Side-chain substitutions in a nanobody designed against an archaeal DUF192 protein

The target is an archaeal DUF192 domain-containing protein, or possibly one domain of it.

Target sequence: MIKNKTTNQLITTKVIRAKSFWRQGLGLMFHKRNNLIMHFKQTKTISLHNFFVFYPLEIIILNKYREVIEINPAFKPFTFYTAKNKGSYCIELGTIDATNKVSIGDVLEF

Starting nanobody, numbered sequentially along the chain like the target: QVQLQESGGGLVQAGGSLRLSCAASEHISDDYLLGWFRQAPGKEREFVAAIDLAIRRTYYADSVKGRFTISRDNAKRTQYLQMSSLKPEDTAVYYCAAIKILGGRSAEDLKIYWGQGTQVTVSS

Predicted starting complex, target first:
Amino acid sequence: MIKNKTTNQLITTKVIRAKSFWRQGLGLMFHKRNNLIMHFKQTKTISLHNFFVFYPLEIIILNKYREVIEINPAFKPFTFYTAKNKGSYCIELGTIDATNKVSIGDVLEF
Amino acid sequence: QVQLQESGGGLVQAGGSLRLSCAASEHISDDYLLGWFRQAPGKEREFVAAIDLAIRRTYYADSVKGRFTISRDNAKRTQYLQMSSLKPEDTAVYYCAAIKILGGRSAEDLKIYWGQGTQVTVSS
């Protein structure tokens, strides 16, 4: 479950919490639409690929306080995305229009 | 090291057809995605078409669906892009690619081998 704590809105009930990087890839690639949370132990520049994911993703980048610092509402298949801001969490959403429930500075619960 | 070489590019009138070929220097295993990308002057390289050999699935950019067809001849280690109903907007350098995923979502988990490119010019 991902909830916008600032607005008290539910974003999604279904999310994959990958414990290993192998489960990160398999959770989205070659599948129907899914949602994934990535956690990076150190704040870093996050770069993603969208290969073998056959639907667009909506991306939320968060700091260590789970505060939204960057949004990409349309991460197309077969492209790359590099966040402009260093982050500690990355949420990859296959759910349509999930990022319209989120603004920069909102705090999320997950 | 895998080397990819494109051929079949050239000048063609709008509405015309071309077939691009991409030969590999050695066998490419079926755990690779084989694809075509293109880059017009002053623009970013964009996806055109791909074939996943392991699951036998093809994927196309919306701008080329119904006009372009990707195919593979494993015996010749060659992939093809059949282009038809060509438009001036299709003018670009076309690159073939062999793409392997190392299991993660990070950009560094993706290994791409690029060809050198072949120019396609579509005149009105």

All structures and effects on binding described here are predicted by computation, and none has been measured in the laboratory.

If isoleucine 112 in the binder's CDR3 is changed to phenylalanine, the binder is predicted to bind about as well as the starting design. The ring keeps the contact with target Phe80 and also reaches Phe51, while binder Arg105 engages target His49 more closely. These additions bring no evident benefit, and the starting design remains the incumbent, the best design so far.

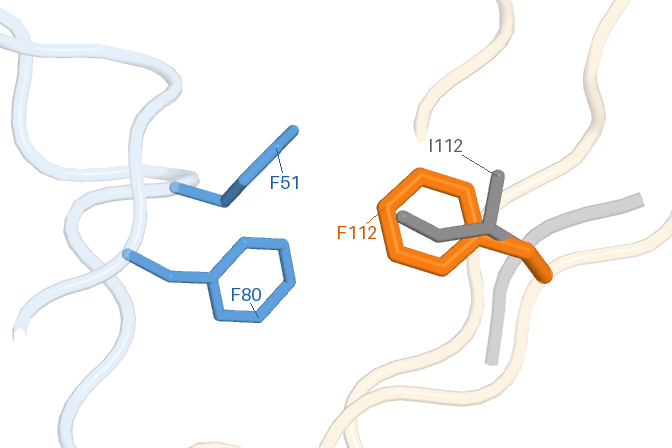
Isoleucine 112 to phenylalanine beside target Phe51 and Phe80, with the old side chain gray, the new one orange and target residues blue. Each close-up shows one of several predicted models, with close polar atoms joined by dashes; the text counts only contacts that most of the models share.

For the variant combining arginine 105 to glycine with leucine 110 to phenylalanine, both in CDR3, we would expect weaker binding than the incumbent's. It cannot be placed reliably on the target. Arg105 normally forms a salt bridge with target Glu92, hydrogen-bonds to the His49 backbone and lies along Gln24, Leu28 and Met38, while Leu110 meets His49, Phe51 and Phe80. Losing the long charged side chain or enlarging the leucine could each be responsible.

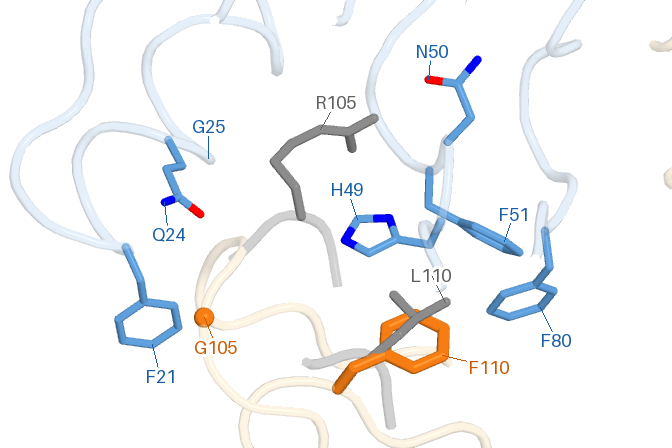
Arginine 105 to glycine and leucine 110 to phenylalanine, overlaid on the earlier pose, near target Gln24, His49, Phe51 and Phe80.

Changing alanine 107 to methionine in CDR3 likely leaves complex formation unaffected. Methionine preserves the backbone hydrogen bond to target Ser47 and the contacts with Ser47 and Phe80, and extends along the strand to Leu48 and His49. The position appears to have room for a longer side chain without needing one, and alanine stays.

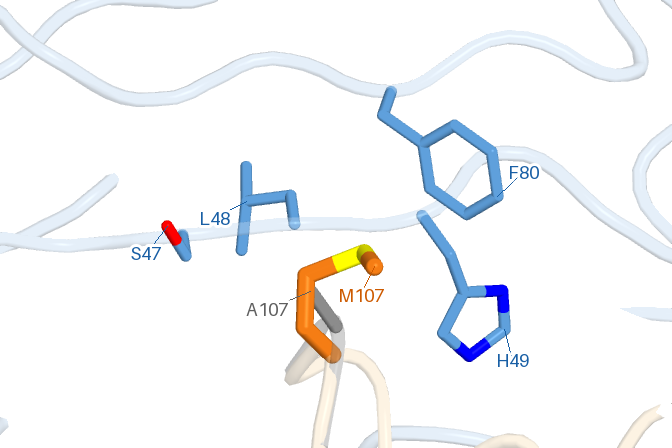
Alanine 107 to methionine beside target Ser47, Leu48, His49 and Phe80.

With isoleucine 101 to glycine and alanine 107 to isoleucine, both in CDR3, the predicted grip neither tightens nor loosens. Ile101 rests against target Met29, His49, Phe51 and Phe52, whereas glycine only grazes His49. Ile107 keeps its backbone bond and adds Leu48 and His49. Some contacts with target Phe51 and Phe54 lapse elsewhere, but binder Leu102 takes up Met29 and Phe52, perhaps compensating for its missing neighbor. The incumbent is unchanged.

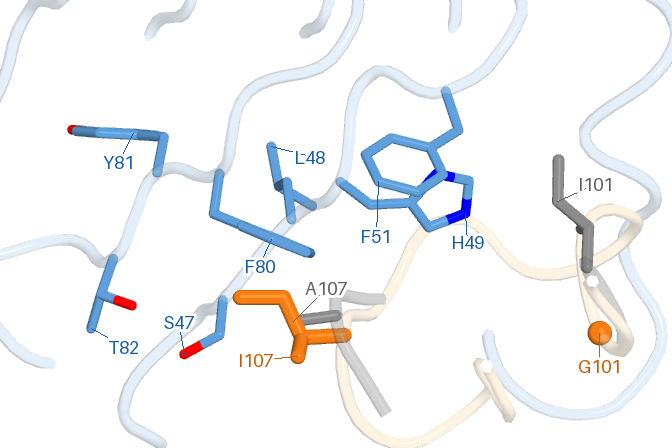
Isoleucine 101 to glycine and alanine 107 to isoleucine near target Ser47, His49, Phe51 and Phe80.

The next variant pairs isoleucine 99 to glutamate with leucine 102 to lysine in CDR3, and the computed verdict is neutral. Position 99 moves from target Phe51 to Phe52, and position 102 trades a marginal contact with Phe21 for one with Trp22. Binder Ile101 loses target Met29 and Phe52, while binder Glu108 gains a salt bridge to target Lys44. These changes may cancel, and neither substitution is kept.

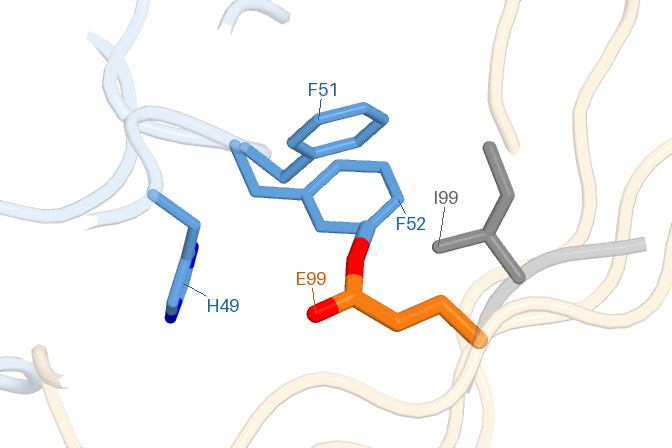
Isoleucine 99 to glutamate beside target His49, Phe51 and Phe52.

The change of leucine 110 to tyrosine seems to hurt predicted binding. Leucine sits against target His49, Phe51 and Phe80, but the tyrosine variant has no dependable modelled arrangement. As this substitution is made alone, it suggests that the site accommodates a flexible aliphatic side chain more readily than a large, rigid ring bearing a hydroxyl.

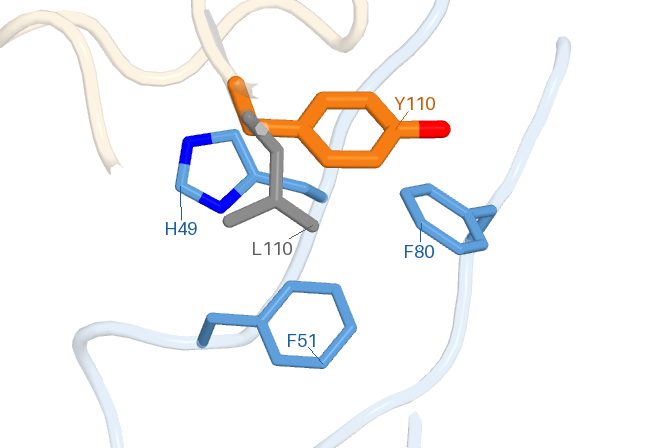
Leucine 110 to tyrosine beside target His49, Phe51 and Phe80.

If tyrosine 59 to aspartate in CDR2 is combined with leucine 110 to phenylalanine, the binder is expected to bind less well. The position of this variant on the target is uncertain. Tyr59 lies against target Phe54 and Phe78, a nonpolar surface poorly suited to a short carboxylate. However, a ring at position 110 is also suspect, so the loss cannot be assigned to aspartate alone.

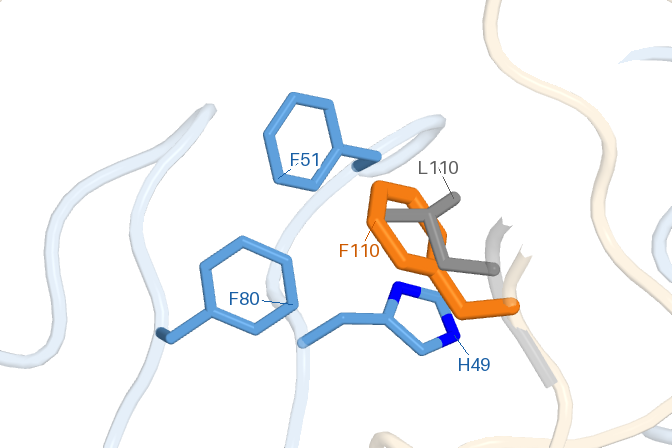
Leucine 110 to phenylalanine beside target His49, Phe51 and Phe80.

For the variant with leucine 33 to tyrosine in CDR1 and serine 106 to threonine in CDR3, we would expect far stronger binding than the incumbent's. Leu33 contacts target Phe52 and Phe78, whereas tyrosine keeps Phe52 and exchanges Phe78 for Phe30, bridging two aromatic loop residues. Ser106 only brushes target Met38 and Ser47 to His49, while threonine, with its extra methyl group, settles against Phe40. Either new contact could account for the gain. This variant becomes the incumbent, and both substitutions are carried forward.

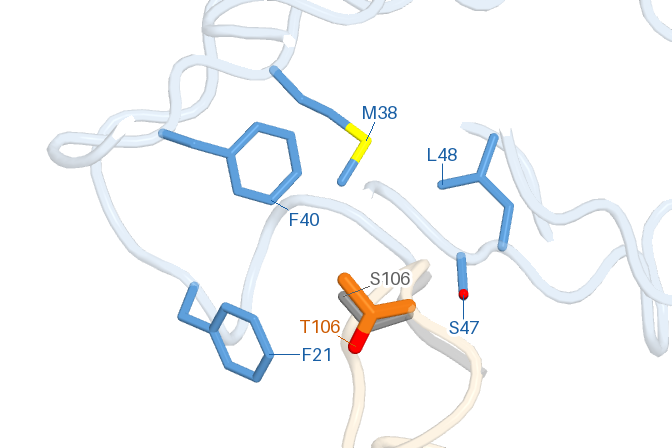
Serine 106 to threonine near target Met38, Phe40, Ser47 and Leu48.

Changing alanine 50 to serine in CDR2 likely has little effect on complex formation. Both small residues touch target Phe52, and the added hydroxyl makes no new hydrogen bond to the target. The incumbent keeps its alanine.

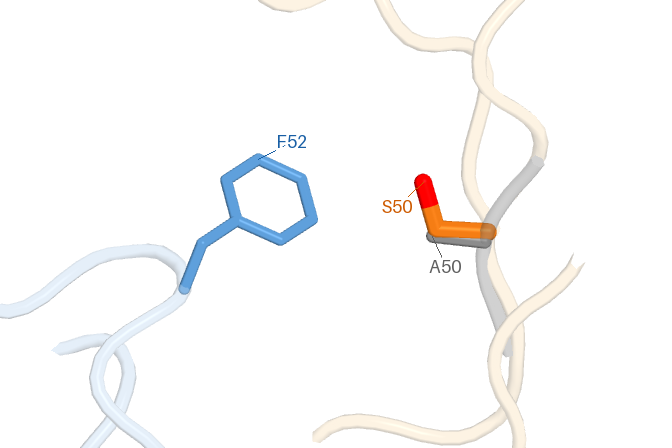
Alanine 50 to serine beside target Phe52.

With isoleucine 101 to aspartate and alanine 107 to isoleucine, the predicted grip loosens greatly. Aspartate gives up target Met29 and Phe52 and makes only slight contact with His49. Binder Tyr33 and Tyr59 also lose target Phe30, and binder Phe47 loses Phe54. Ile107 retains its backbone bond to Ser47 and was tolerated alongside Gly101, so a charge beside this hydrophobic patch is the likelier cause, although that comparison involves an earlier incumbent.

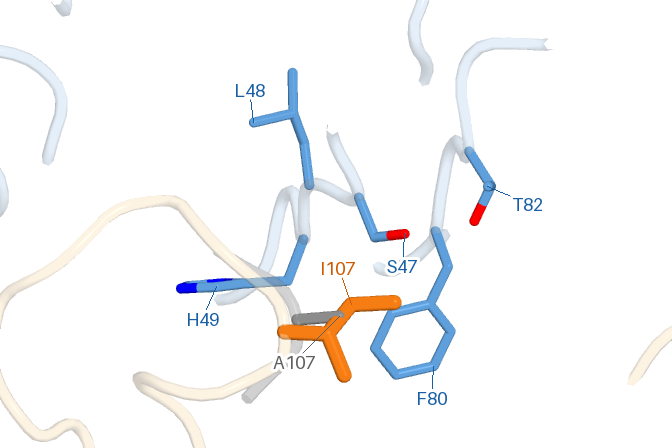
Alanine 107 to isoleucine near target Ser47, Leu48 and Phe80.

Another variant returns tyrosine 33 to leucine and changes alanine 107 to proline, and the computed verdict is strongly destabilizing. No trustworthy complex emerges. The reversion removes the ring that spans target Phe30 and Phe52, while proline lacks an amide hydrogen and restricts the backbone where it pairs with target Ser47. Both are plausible costs, so this result does not isolate the value of Tyr33.

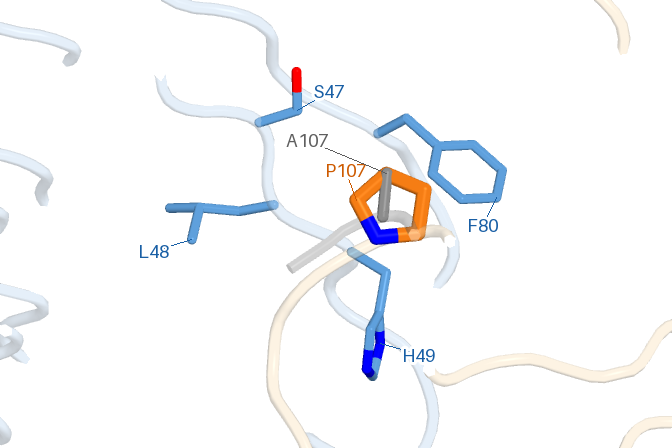
Alanine 107 to proline near target Ser47, Leu48, His49 and Phe80.

Glycine 103 to isoleucine, together with leucine 110 to lysine, seems to hurt predicted binding severely. The binder's placement is again unresolved. Gly103 in CDR3 forms a backbone hydrogen bond with Gly25 in a target helix, a close approach that a branched side chain may obstruct. Lysine, meanwhile, would bring a charge to the site formed by target His49, Phe51 and Phe80.

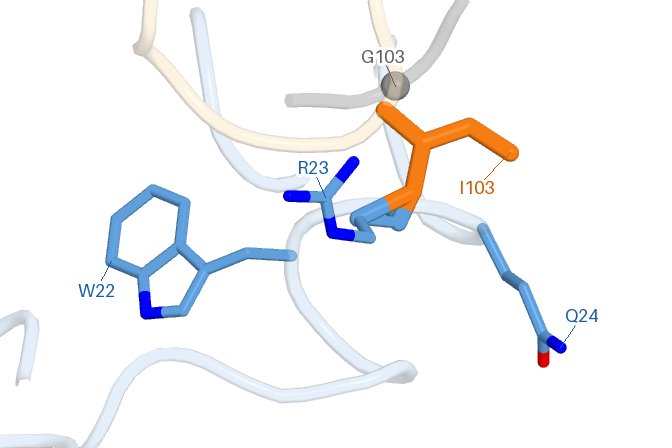
Glycine 103 to isoleucine near target Trp22, Arg23 and Gln24.

If alanine 107 to leucine and leucine 110 to serine are introduced together, the binder is predicted to bind far worse. The modelled complex is too uncertain to assign contacts. Since position 107 has accepted methionine and isoleucine in the starting design, suspicion falls mainly on Ser110, which is probably too small and polar to cover target Phe51 and Phe80.

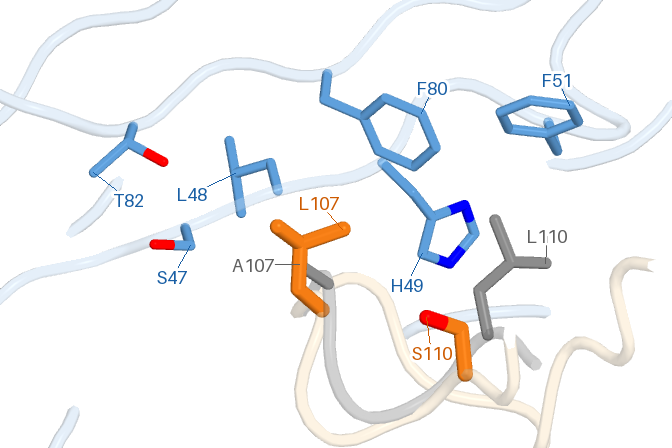
Alanine 107 to leucine and leucine 110 to serine near target Ser47, His49, Phe51 and Phe80.

For the glycine 104 to lysine variant, in CDR3, we would expect weaker binding than the incumbent's. The backbone hydrogen bond to target His49 survives, so the contacts do not explain the loss. The loop may depend on a conformation that glycine adopts more easily.

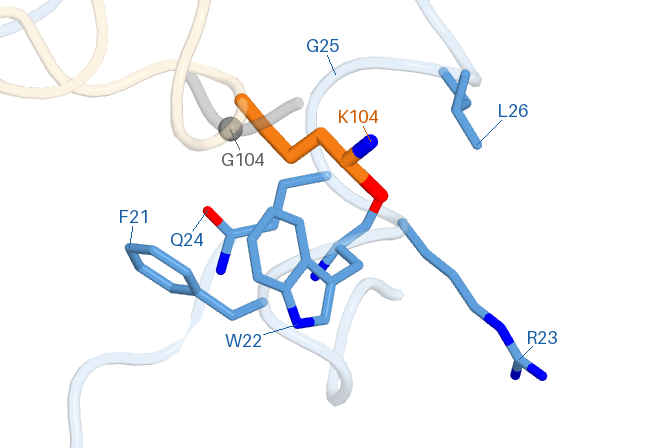
Glycine 104 to lysine near target Phe21, Trp22, Gln24 and Gly25.

Changing leucine 110 to isoleucine likely favors complex formation. Both isomers contact target His49, Phe51 and Phe80, so the identity of the partners does not account for the improvement. Branching nearer the backbone may fit the site more closely or steady the loop, while preserving size and hydrophobicity. Ile110 is carried forward in the new incumbent.

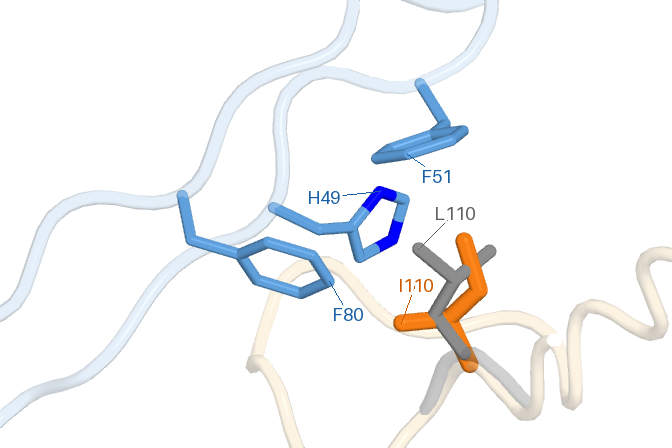
Leucine 110 to isoleucine beside target His49, Phe51 and Phe80.

With threonine 106 to tyrosine, the predicted grip loosens sharply. Tyrosine keeps target Phe40 and adds Leu48, but neighboring binder Arg105 loses target Leu28, Leu36 and Met38 and meets Met29 instead. A new salt bridge between binder Glu44 and target Lys76 does not make up the difference. The bulky ring probably displaces the arginine from its seat.

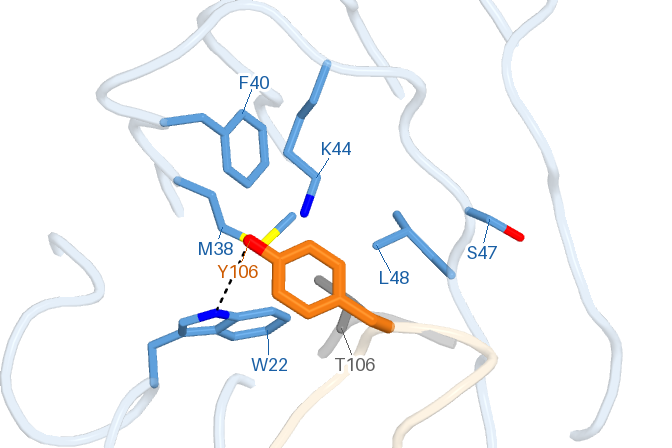
Threonine 106 to tyrosine near target Met38, Phe40 and Leu48.

A further variant combines leucine 102 to proline with glycine 103 to serine, and the computed verdict is strongly destabilizing. Proline reaches target His49 and Phe52, where leucine only skims Phe21, but serine loses the backbone bond to Gly25 and just brushes Trp22. The binder shifts, separating its Ala50, Ile101 and Arg105 from target Phe52, Met29 and Leu28 respectively, although Arg105 gains contact with His49. Either substitution could have reshaped the loop.

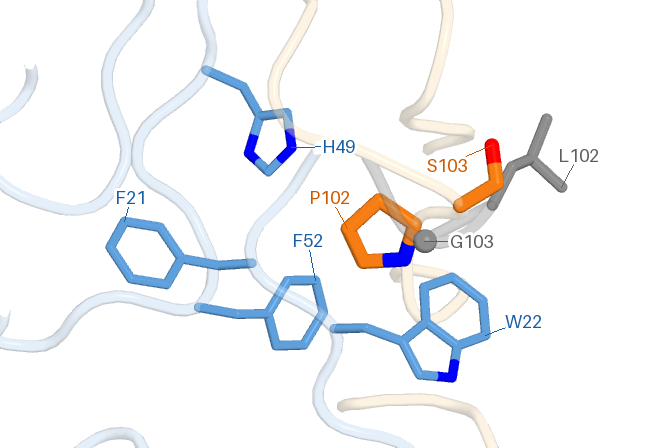
Leucine 102 to proline and glycine 103 to serine near target Phe21, Trp22, His49 and Phe52.

Isoleucine 55 to glycine in CDR2, together with isoleucine 101 to leucine, seems to help predicted binding. Leu101 keeps target Met29 and Phe52 and also reaches Phe30, extending the cluster shared with binder Tyr33. Position 55 has no persistent target contact in either form. Leucine therefore offers the more direct explanation, but an indirect effect of glycine cannot be excluded. Both substitutions enter the new incumbent.

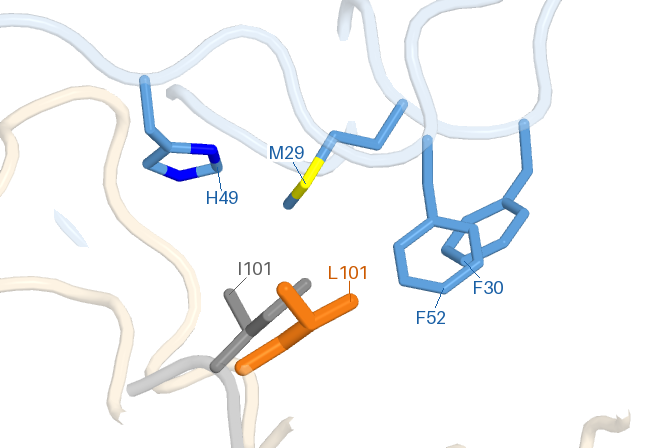
Isoleucine 101 to leucine beside target Met29, Phe30 and Phe52.

If isoleucine 110 to phenylalanine is combined with isoleucine 112 to leucine, the binder is expected to bind much more weakly. Phe110 still contacts target His49, Phe51 and Phe80, while Leu112 keeps Phe51 but loses Phe80. Crowding by the ring would agree with the other aromatic variants at position 110, though the two effects are not separated. The incumbent stands.

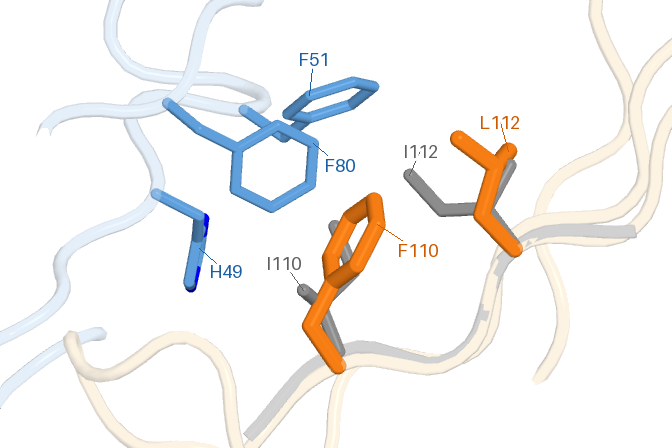
Isoleucine 110 to phenylalanine and isoleucine 112 to leucine beside target His49, Phe51 and Phe80.

The best design overall thus differs from the start by Tyr33, Gly55, Leu101, Thr106 and Ile110. Its interface is modelled with confidence, and it is predicted to bind far better than the starting nanobody.

Final sequence: QVQLQESGGGLVQAGGSLRLSCAASEHISDDYYLGWFRQAPGKEREFVAAIDLAGRRTYYADSVKGRFTISRDNAKRTQYLQMSSLKPEDTAVYYCAAIKLLGGRTAEDIKIYWGQGTQVTVSS

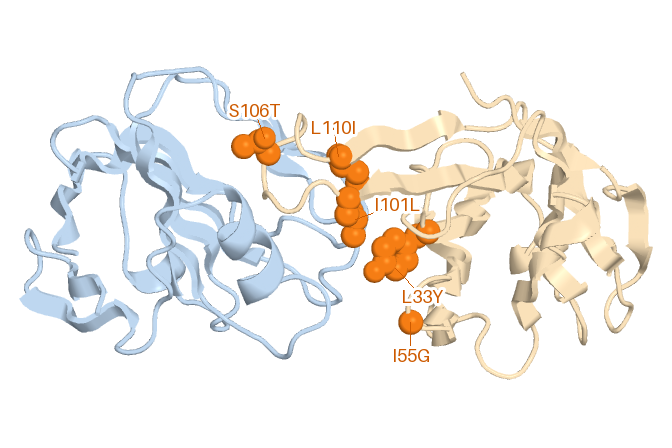
The final complex, with the target pale blue, the binder pale orange and the side chains that differ from the start as orange spheres.

The predictions favor a binder that covers this target's aromatic surface with well-fitted, largely nonpolar side chains. Binder Tyr33 and Leu101 share target Phe30 and Phe52, supported by Tyr59 against Phe30 and Phe54. Binder Ile99 and the framework residues Phe37 and Phe47 extend this cover across target Phe51, Phe52 and Phe78. At the site formed by target His49, Phe51 and Phe80, position 110 does best with a medium-sized aliphatic residue, isoleucine ahead of leucine, with Ile112 alongside.

The predictions also favor preserving the CDR3 backbone, in which Gly103 hydrogen-bonds to target Gly25, Gly104 and Arg105 to His49, and Ala107 to Ser47. Arg105 supplies the long, positive side chain that reaches target Glu92, and a compact threonine at 106 meets Phe40 without disturbing it. Larger residues at 107 and 112 offer no evident advantage. Tyrosine at 106 or 110 and lysine at 104 are each disfavored alone. On the less direct evidence of paired substitutions, it is also prudent to avoid aspartate at 59 or 101, phenylalanine, lysine or serine at 110, proline at 102 or 107, and the loss of Gly103 or Arg105.